The site on this bacterial acyl-CoA thioesterase posed a mixed chemical problem: a binder had to satisfy the backbone hydrogen-bonding groups of a strand while covering aliphatic side chains interspersed with charged ones. All structures and outcomes described here were computed, and no affinity was measured.

Target sequence: MQNRKLVIQMELPIQAYDIDAMGIVSNLVYVRWFEDLRMEFLNATYSLTEMMKSNITPILMRTEVDYRKPLTIFDKPIGRCWLVESGNSSWEMAFEIKSGDKLYCKGIQKGCFFDLEKKKVTRIPQQLISAIDRLIEP

Starting nanobody, numbered sequentially like the target: EVQLVESGGGLVQPGGSLRLSCAASGGTLTDDYVGWFRQAPGKEREFVAAIFTARGVAAYADSVKGRFTISADNSKNTAYLQMNSLKPEDTAVYYCAKMRNGRWTDWGQGTLVTVSS

The predicted pose of the binder on its target:
Amino acid sequence: MQNRKLVIQMELPIQAYDIDAMGIVSNLVYVRWFEDLRMEFLNATYSLTEMMKSNITPILMRTEVDYRKPLTIFDKPIGRCWLVESGNSSWEMAFEIKSGDKLYCKGIQKGCFFDLEKKKVTRIPQQLISAIDRLIEP
Amino acid sequence: EVQLVESGGGLVQPGGSLRLSCAASGGTLTDDYVGWFRQAPGKEREFVAAIFTARGVAAYADSVKGRFTISADNSKNTAYLQMNSLKPEDTAVYYCAKMRNGRWTDWGQGTLVTVSS
């Protein structure tokens, strides 16, 4: 849905401990950045802690990463994420990591929503949908 | 209730840049989202960007990602929209807005941005 395409953006500082023996950002760091971006998306809409108070949690089931160009300690990348698709109980989030106009990494994460009390997969929380709509609609 | 005054609009060529400002009085910008919407002639007002400065989180419409940057200076009680790589379709009246109780309730008067050769 075009009217729910909300893009969350943040700077991704590179630390010395992010650098591997080859002098580039470790492949694992990109996955941590995807999680950081996903958490900021939730914080802007329906935070993880608020969701858990309602006995619901997102469950990550798959991460796909496409490593395009290496980053070094001298780079200042920007991360972006947005919700690509949500089914009744599923979610898919897209990620891109850029510096300037160059794409360094992209990825997708997929998962579902889980009811902690009933111990089963559940529908997308209405509070999440409502919060996205409140941000986008004047 | 917060009063919002936009400034910085004007005429610019495609590919150019402008920086919009939104000065607030009668309240603070730090307690909820502050954002920018725009309305082109004959179209509905549409979301552009928002920021919640307490979290430092920025959100953007897909149409402006990578080109526009929202920011805020809490010491000046002012939000900014840096618009780069402007296109003719960015031509619109740009409105600053403040969210209260989950709704965009406080609006500025708007500032006109025209992107034309």
């Amino acid at each position: 849905m075009q009217n729910r395409k909300l893009v969350i953006q943040m700077e991704l500082p590179i630390q010395a401990y992010d650098i591997d023996a080859m002098g580039i950002v470790s492949n694992l760091v990109y996955v941590r950045w995807f999680e950081d971006l996903r958490m900021e998306f939730l914080n802007a809409t329906y935070s993880l802690t608020e969701m858990m108070k309602s006995n619901i949690t997102p469950i990550l089931m798959r991460t796909e990463v496409d490593y395009r160009k290496p980053l070094t300690i001298f780079d200042k990348p920007i991360g972006r994420c947005w919700l690509v698709e949500s089914g009744n109980s599923s979610w898919e989030m897209a990620f891109e990591i850029k510096s300037g106009d160059k794409l360094y990494c992209k990825g997708i994460q997929k998962g579902c929503f889980f009811d902690l009390e009933k111990k089963k997969v559940t529908r997308i929380p209405q509070q999440l949908i409502s919060a996205i709509d409140r941000l986008i609609e004047p | 209730e917060v009063q919002l005054v936009e400034s910085g609009g004007g005429l610019v060529q495609p590919g150019g840049s402008l920086r919009l400002s939104c000065a607030a009085s009668g309240g603070t910008l730090t307690d909820d989202y502050v954002g920018w919407f725009r309305q082109a002639p004959g179209k509905e007002r549409e979301f552009v960007a928002a920021i919640f400065t307490a979290r430092g989180v920025a959100a953007y419409a897909d149409s402006v990602k990578g080109r526009f940057t929202i920011s805020a200076d809490n010491s000046k009680n002012t939000a900014y929209l840096q618009m780069n790589s402007l296109k003719p379709e960015d031509t619109a009246v740009y409105y600053c807005a403040k969210m209260r109780n989950g709704r965009w309730t406080d609006w500025g008067q708007g500032t006109l941005v025209t992107v034309s050769s």

In the starting model, binder Ala58 and Tyr60 formed backbone hydrogen bonds with target Gln9 and Val7, and binder Arg55 made a salt bridge with target Glu40. Framework residues Phe37, Arg45, Phe47 and Trp107, together with CDR3, covered the target's C-terminal segment from Arg134 to Pro138.

Design 1, Y33Q + A59G, was predicted to improve binding and became the running best. Binder Tyr33 in CDR1 had rested on target Leu135, and Ala59 in CDR2 on target Leu6, whereas both replacements only grazed the surface. These lighter contacts did not explain the gain, and neither mutation could be credited alone.

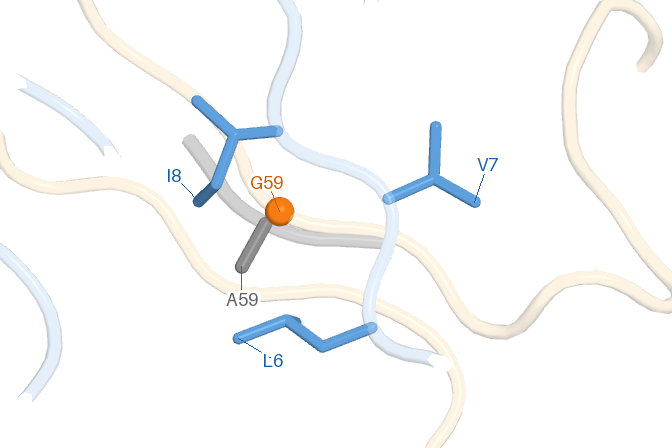
A59G beside target Leu6, Val7 and Ile8, with the old side chain in gray, the new in orange and the target in blue. Each close-up shows one of several predicted models, with close polar atoms joined by dashes; the discussion ignores those that don't recur across predictions.

With V57I + A58T in CDR2, design 2, computed binding went down sharply. Ile57 reached target Met10 as well as Glu40, and Thr58 kept the backbone bond to target Gln9, but binder Trp104 lost its packing against target Leu135. The added bulk may have disturbed how the binder sat.

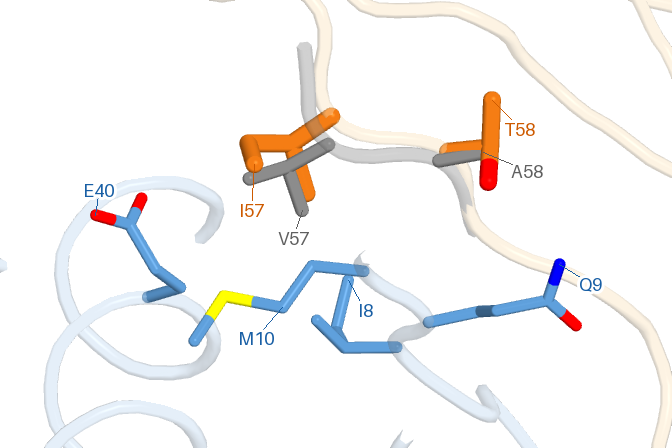
V57I + A58T with target Ile8, Gln9, Met10 and Glu40.

Design 3 carried M99R + G102K in CDR3 and was expected to enhance affinity. Arg99 lay against target Leu135 as methionine had, presumably through its aliphatic stem, while Lys102, like the glycine before it, hardly met target Arg134. Binder Val57 gained contact with target Met10, although the mutated positions offered no clear explanation. Both mutations were carried forward.

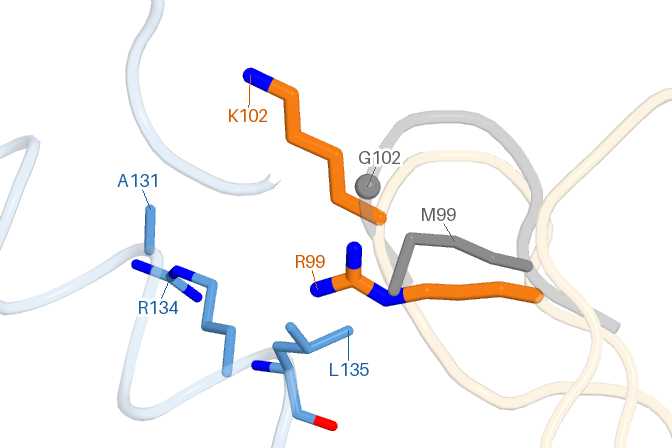
M99R + G102K near target Ala131, Arg134 and Leu135.

Predicted binding was greatly reduced by R99I + W104A in design 4. Ile99 still touched target Leu135, but Ala104 could not replace the tryptophan's hydrogen bond to that residue's backbone, and binder Phe37 left target Glu137. Losing the indole was a plausible cause, which new contacts from binder Phe47 and Lys102 did not offset.

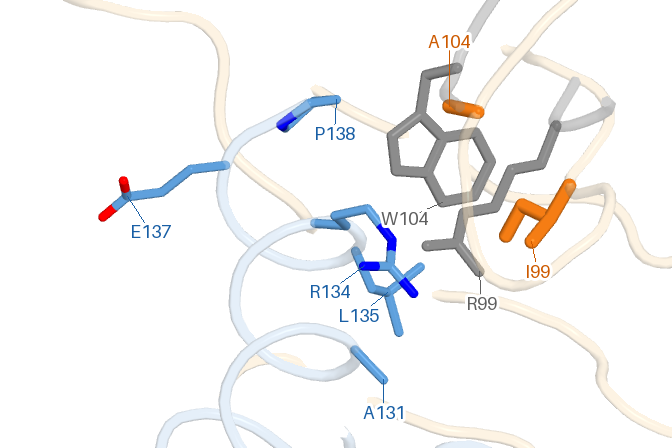
R99I + W104A with target Arg134, Leu135, Glu137 and Pro138.

Design 5, F52Y + R99Y, was expected to hurt badly. In the running best, Phe52 of CDR2 sat on a nonpolar patch formed by target Ile8, Ala44 and Leu135, sharing the leucine with binder Arg99. The variant could not be placed reliably. A hydroxyl might suit that patch poorly, but the two tyrosines were not tested apart.

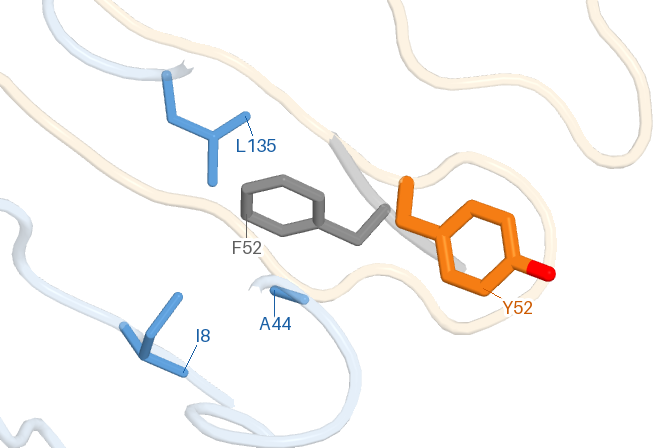
F52Y with target Ile8, Ala44 and Leu135.

F52I + A58P, design 6, was predicted to impair binding severely, and it gave no dependable model of the complex. Proline lacks an amide hydrogen and restricts the backbone, so it probably disrupted the pairing between binder position 58 and target Gln9.

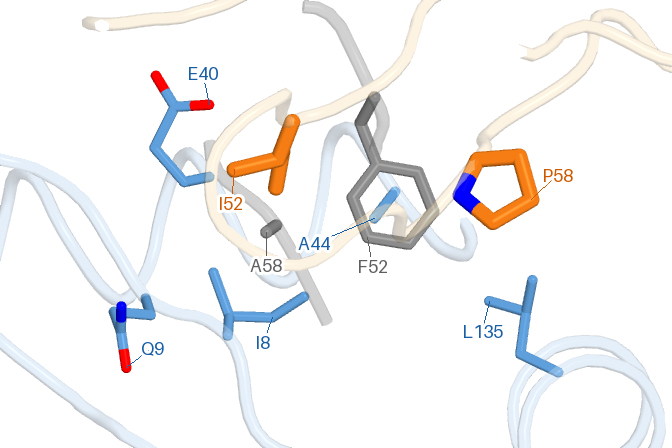
F52I + A58P among target Ile8, Gln9, Ala44 and Leu135.

In design 7, G59A + R99F left predicted binding essentially unchanged. Ala59 regained target Leu6, and Phe99 covered target Arg134 as well as Leu135, but binder Phe52 lost its hold on that leucine. Gains and losses may have cancelled, and design 3 remained the running best.

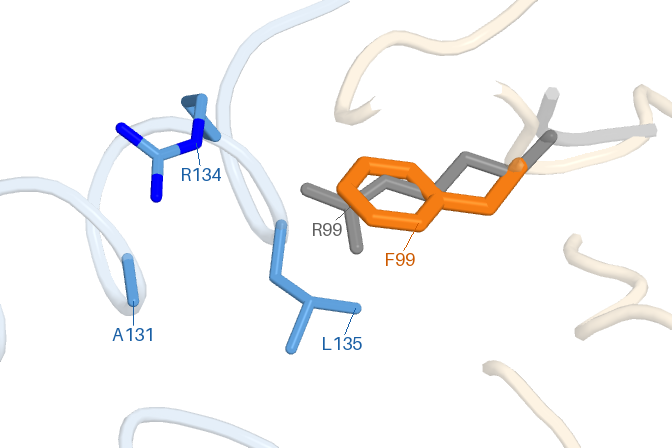
R99F beside target Ala131, Arg134 and Leu135.

Computed binding fell steeply in design 8, F52V + G59S. No trustworthy pose emerged, so the new contacts were unknown. Valine may have been too short for the patch that Phe52 had covered, and serine may have been too polar beside target Leu6.

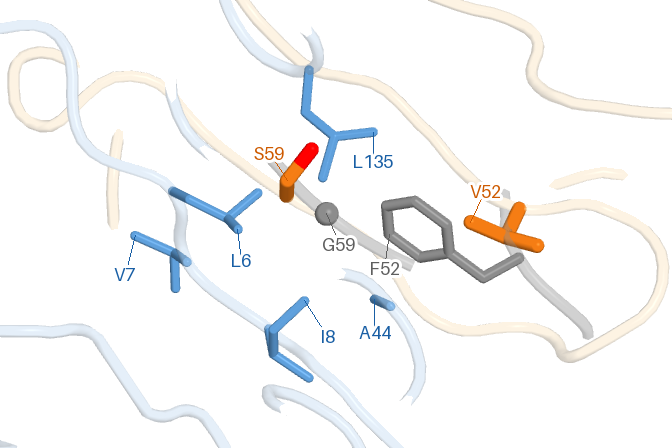
F52V + G59S with target Leu6, Ile8, Ala44 and Leu135.

Design 9 introduced G56L + A58L into CDR2 and was expected to reduce affinity greatly. The binder shifted: position 56 moved from the fringe of target Gln9 and Met10 onto Ile8, and Leu58 lay against target Leu135 instead of pairing with Gln9. New hydrophobic contacts apparently could not substitute for the strand pairing.

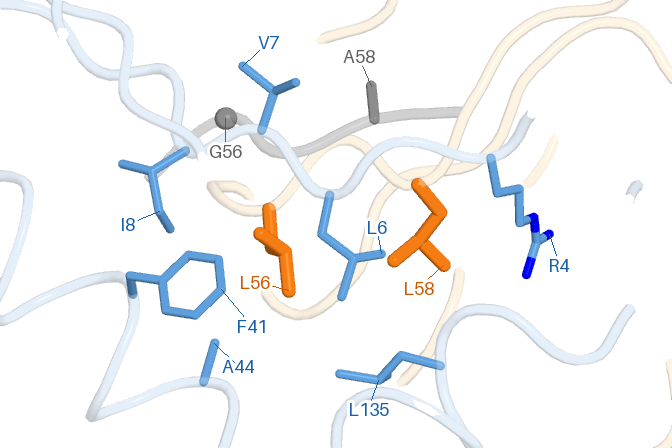
G56L + A58L near target Leu6, Ile8, Ala44 and Leu135, with the old binder superimposed on the new pose.

For design 10, F52W + G59S, predicted binding was much weaker. Ser59 reached target Leu6, but Trp52 made no stable contact where phenylalanine had covered the nonpolar patch, and binder Val57 lost target Met10. The indole was probably too large for the space.

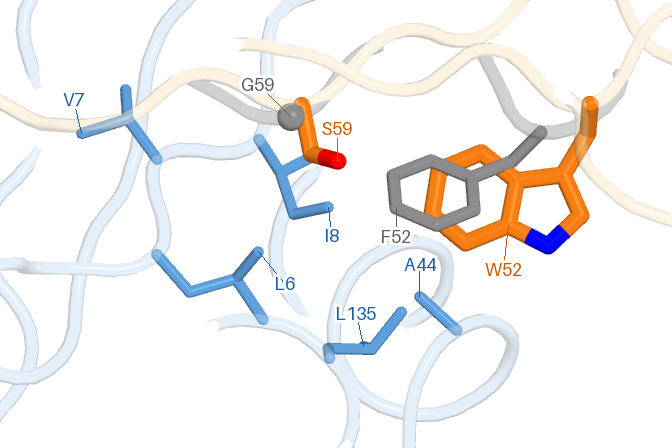
F52W + G59S with target Leu6, Ile8, Ala44 and Leu135.

Design 11, F52W + G59K, was also predicted to impair binding heavily. Trp52 again found no lasting partner, and the binder adopted a different pose, in which Lys59 hydrogen-bonded to the backbone of target Leu135 and Glu137 and leaned on Ile136. A long, charged side chain may not have fitted beside the target strand.

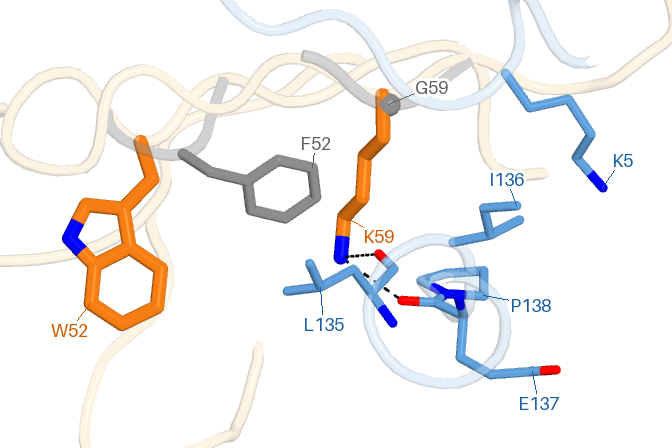
F52W + G59K near target Lys5, Leu135, Ile136 and Glu137, with the old binder overlaid on the new pose.

Q33W + T53A in design 12 was expected neither to help nor to hurt, and was not retained. Trp33 covered target Ala44 and Leu135, where glutamine had made little contact, while Ala53 gave up a marginal contact with target Glu40. Binder Phe52 lost both residues that Trp33 gained, suggesting that the two rings competed for one surface.

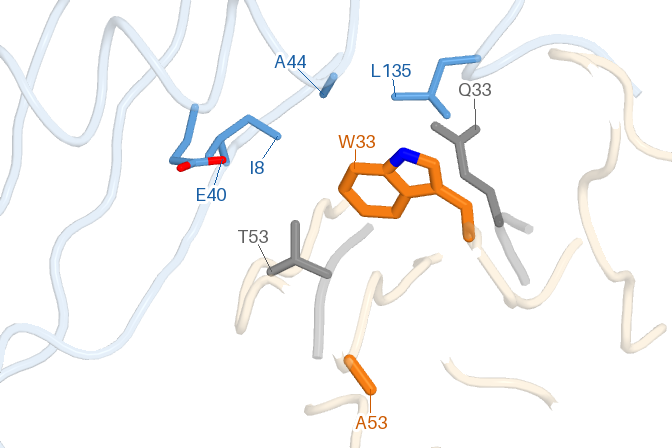
Q33W + T53A with target Ile8, Glu40, Ala44 and Leu135.

With F52L + V57D, design 13, computed binding dropped far below the running best, and the binder's placement was uncertain. Val57 had lain against target Met10 and Glu40, so an aspartate there might have been repelled by the glutamate. The effect of Leu52 could not be separated out.

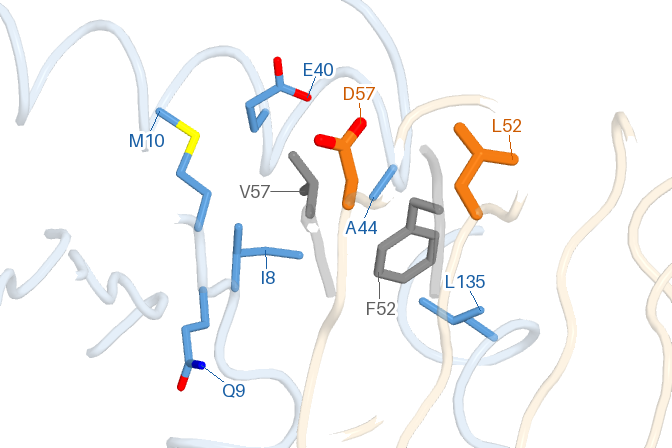
F52L + V57D, superimposed on the earlier design's pose, with target Met10, Glu40, Ala44 and Leu135.

Design 14, F52I + G59A, was predicted to improve binding and replaced design 3 as the running best. Ile52 kept target Ala44 and Leu135 while giving up Ile8, and Ala59 restored packing on target Leu6. Compact nonpolar side chains seemed to suit both spots, although neither mutation was isolated. The tolerance of Ile52 here pointed to proline as the likelier problem in design 6.

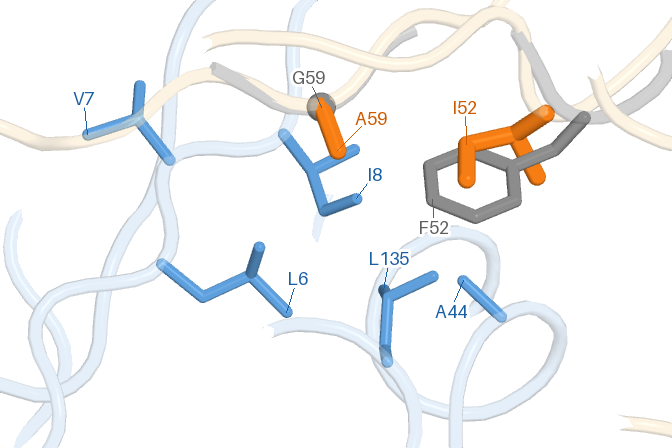
F52I + G59A with target Leu6, Ile8, Ala44 and Leu135.

Predicted binding was reduced in design 15, G56F + A58V. Phe56 only skimmed the target around Gln9 and Met10, much as glycine had. Val58 kept the backbone bond to target Gln9 and added packing there, but binder Val57 lost target Met10. This stretch of CDR2 may need small residues to hold its shape.

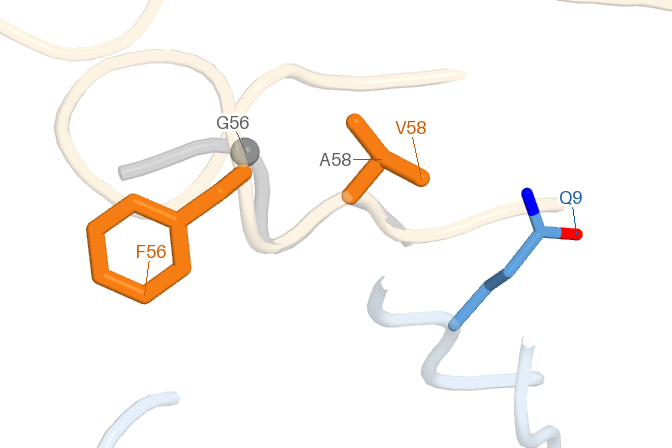
G56F + A58V beside target Gln9.

Design 16, R55Y + V57S, was expected to reduce affinity. Tyr55 found no consistent partner where arginine had formed the salt bridge to target Glu40, and Ser57 traded packing on target Met10 and Glu40 for a hydrogen bond to the glutamate. That bond apparently did not repay the losses.

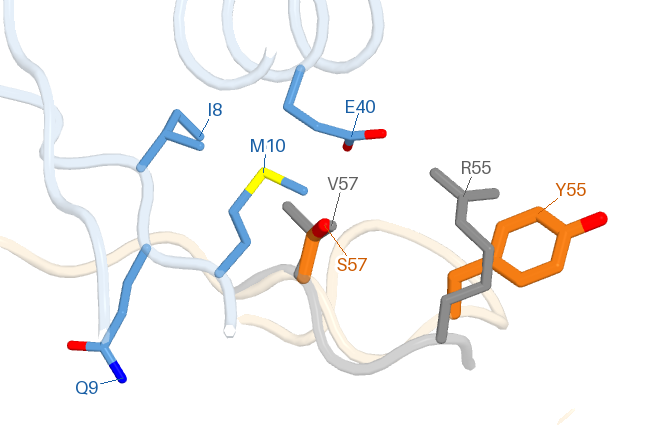
R55Y + V57S with target Ile8, Gln9, Met10 and Glu40.

A59G + R99H, design 17, sent computed binding down sharply. Gly59 relinquished packing on target Leu6, and His99 left target Leu135 and only brushed Arg134. Because Gly59 had been tolerated in earlier designs, the histidine or the combined loss was the likelier cause.

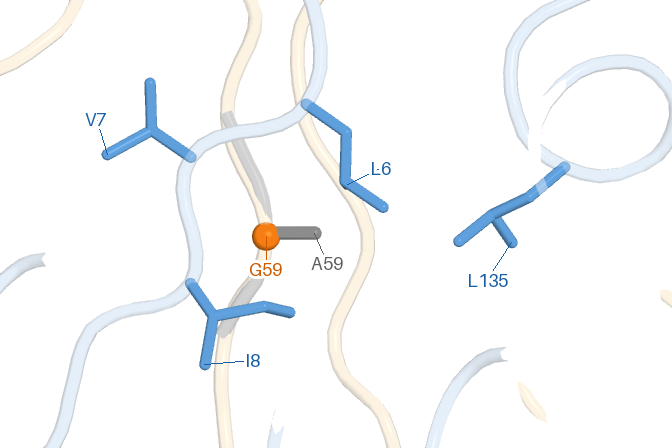
A59G with target Leu6, Val7, Ile8 and Leu135.

Design 18, V57R + A58V, was expected to hurt greatly. Arg57 retained contact with target Met10 and Glu40 and added a salt bridge to the latter, while Val58 stayed paired with target Gln9. The contacts did not account for the decline, although every design that replaced binder Ala58 had fared worse.

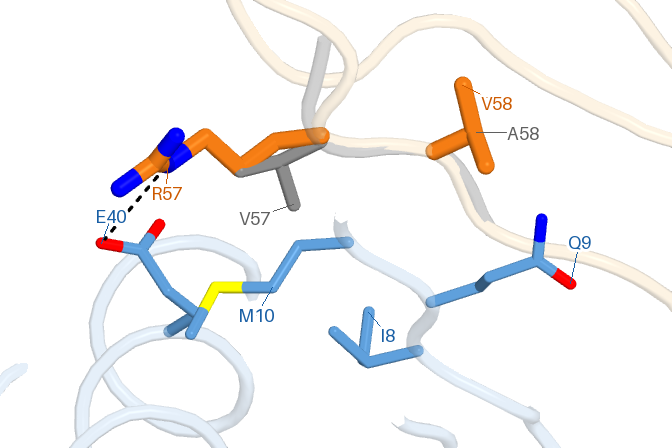
V57R + A58V with target Ile8, Gln9, Met10 and Glu40.

Design 14 was the best overall, with a confidently modelled interface and predicted binding far better than at the start. It carried Y33Q + F52I + M99R + G102K, position 59 having returned to alanine.

Final sequence: EVQLVESGGGLVQPGGSLRLSCAASGGTLTDDQVGWFRQAPGKEREFVAAIITARGVAAYADSVKGRFTISADNSKNTAYLQMNSLKPEDTAVYYCAKRRNKRWTDWGQGTLVTVSS

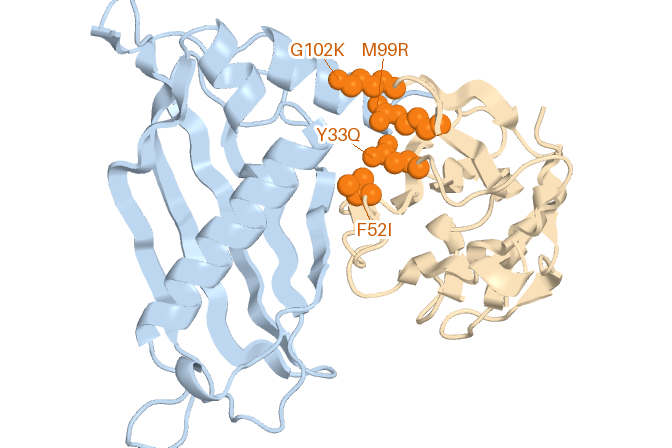
The whole final complex, with the target in pale blue, the binder in pale orange and the side chains that differ from the start as orange spheres.

Overall, the predictions favored a binder that paired with the target strand through the backbones of Ala58, Tyr60 and Asp62, with small residues at 56, 58 and 59. They favored a medium-sized hydrophobic side chain at 52, isoleucine or phenylalanine, over target Ala44 and Leu135, along with Val57 against target Met10 and a positive Arg55 opposite target Glu40. At the target's C-terminus, the preferred binder kept its largely aromatic framework contacts, the Trp104 hydrogen bond and a side chain at 99 that reached target Leu135. Although mutations were only tested in pairs, the predictions argued against proline or added bulk at 58, tyrosine, tryptophan or valine at 52, polar or charged residues at 57 and 59, and removal of Arg55 or Trp104.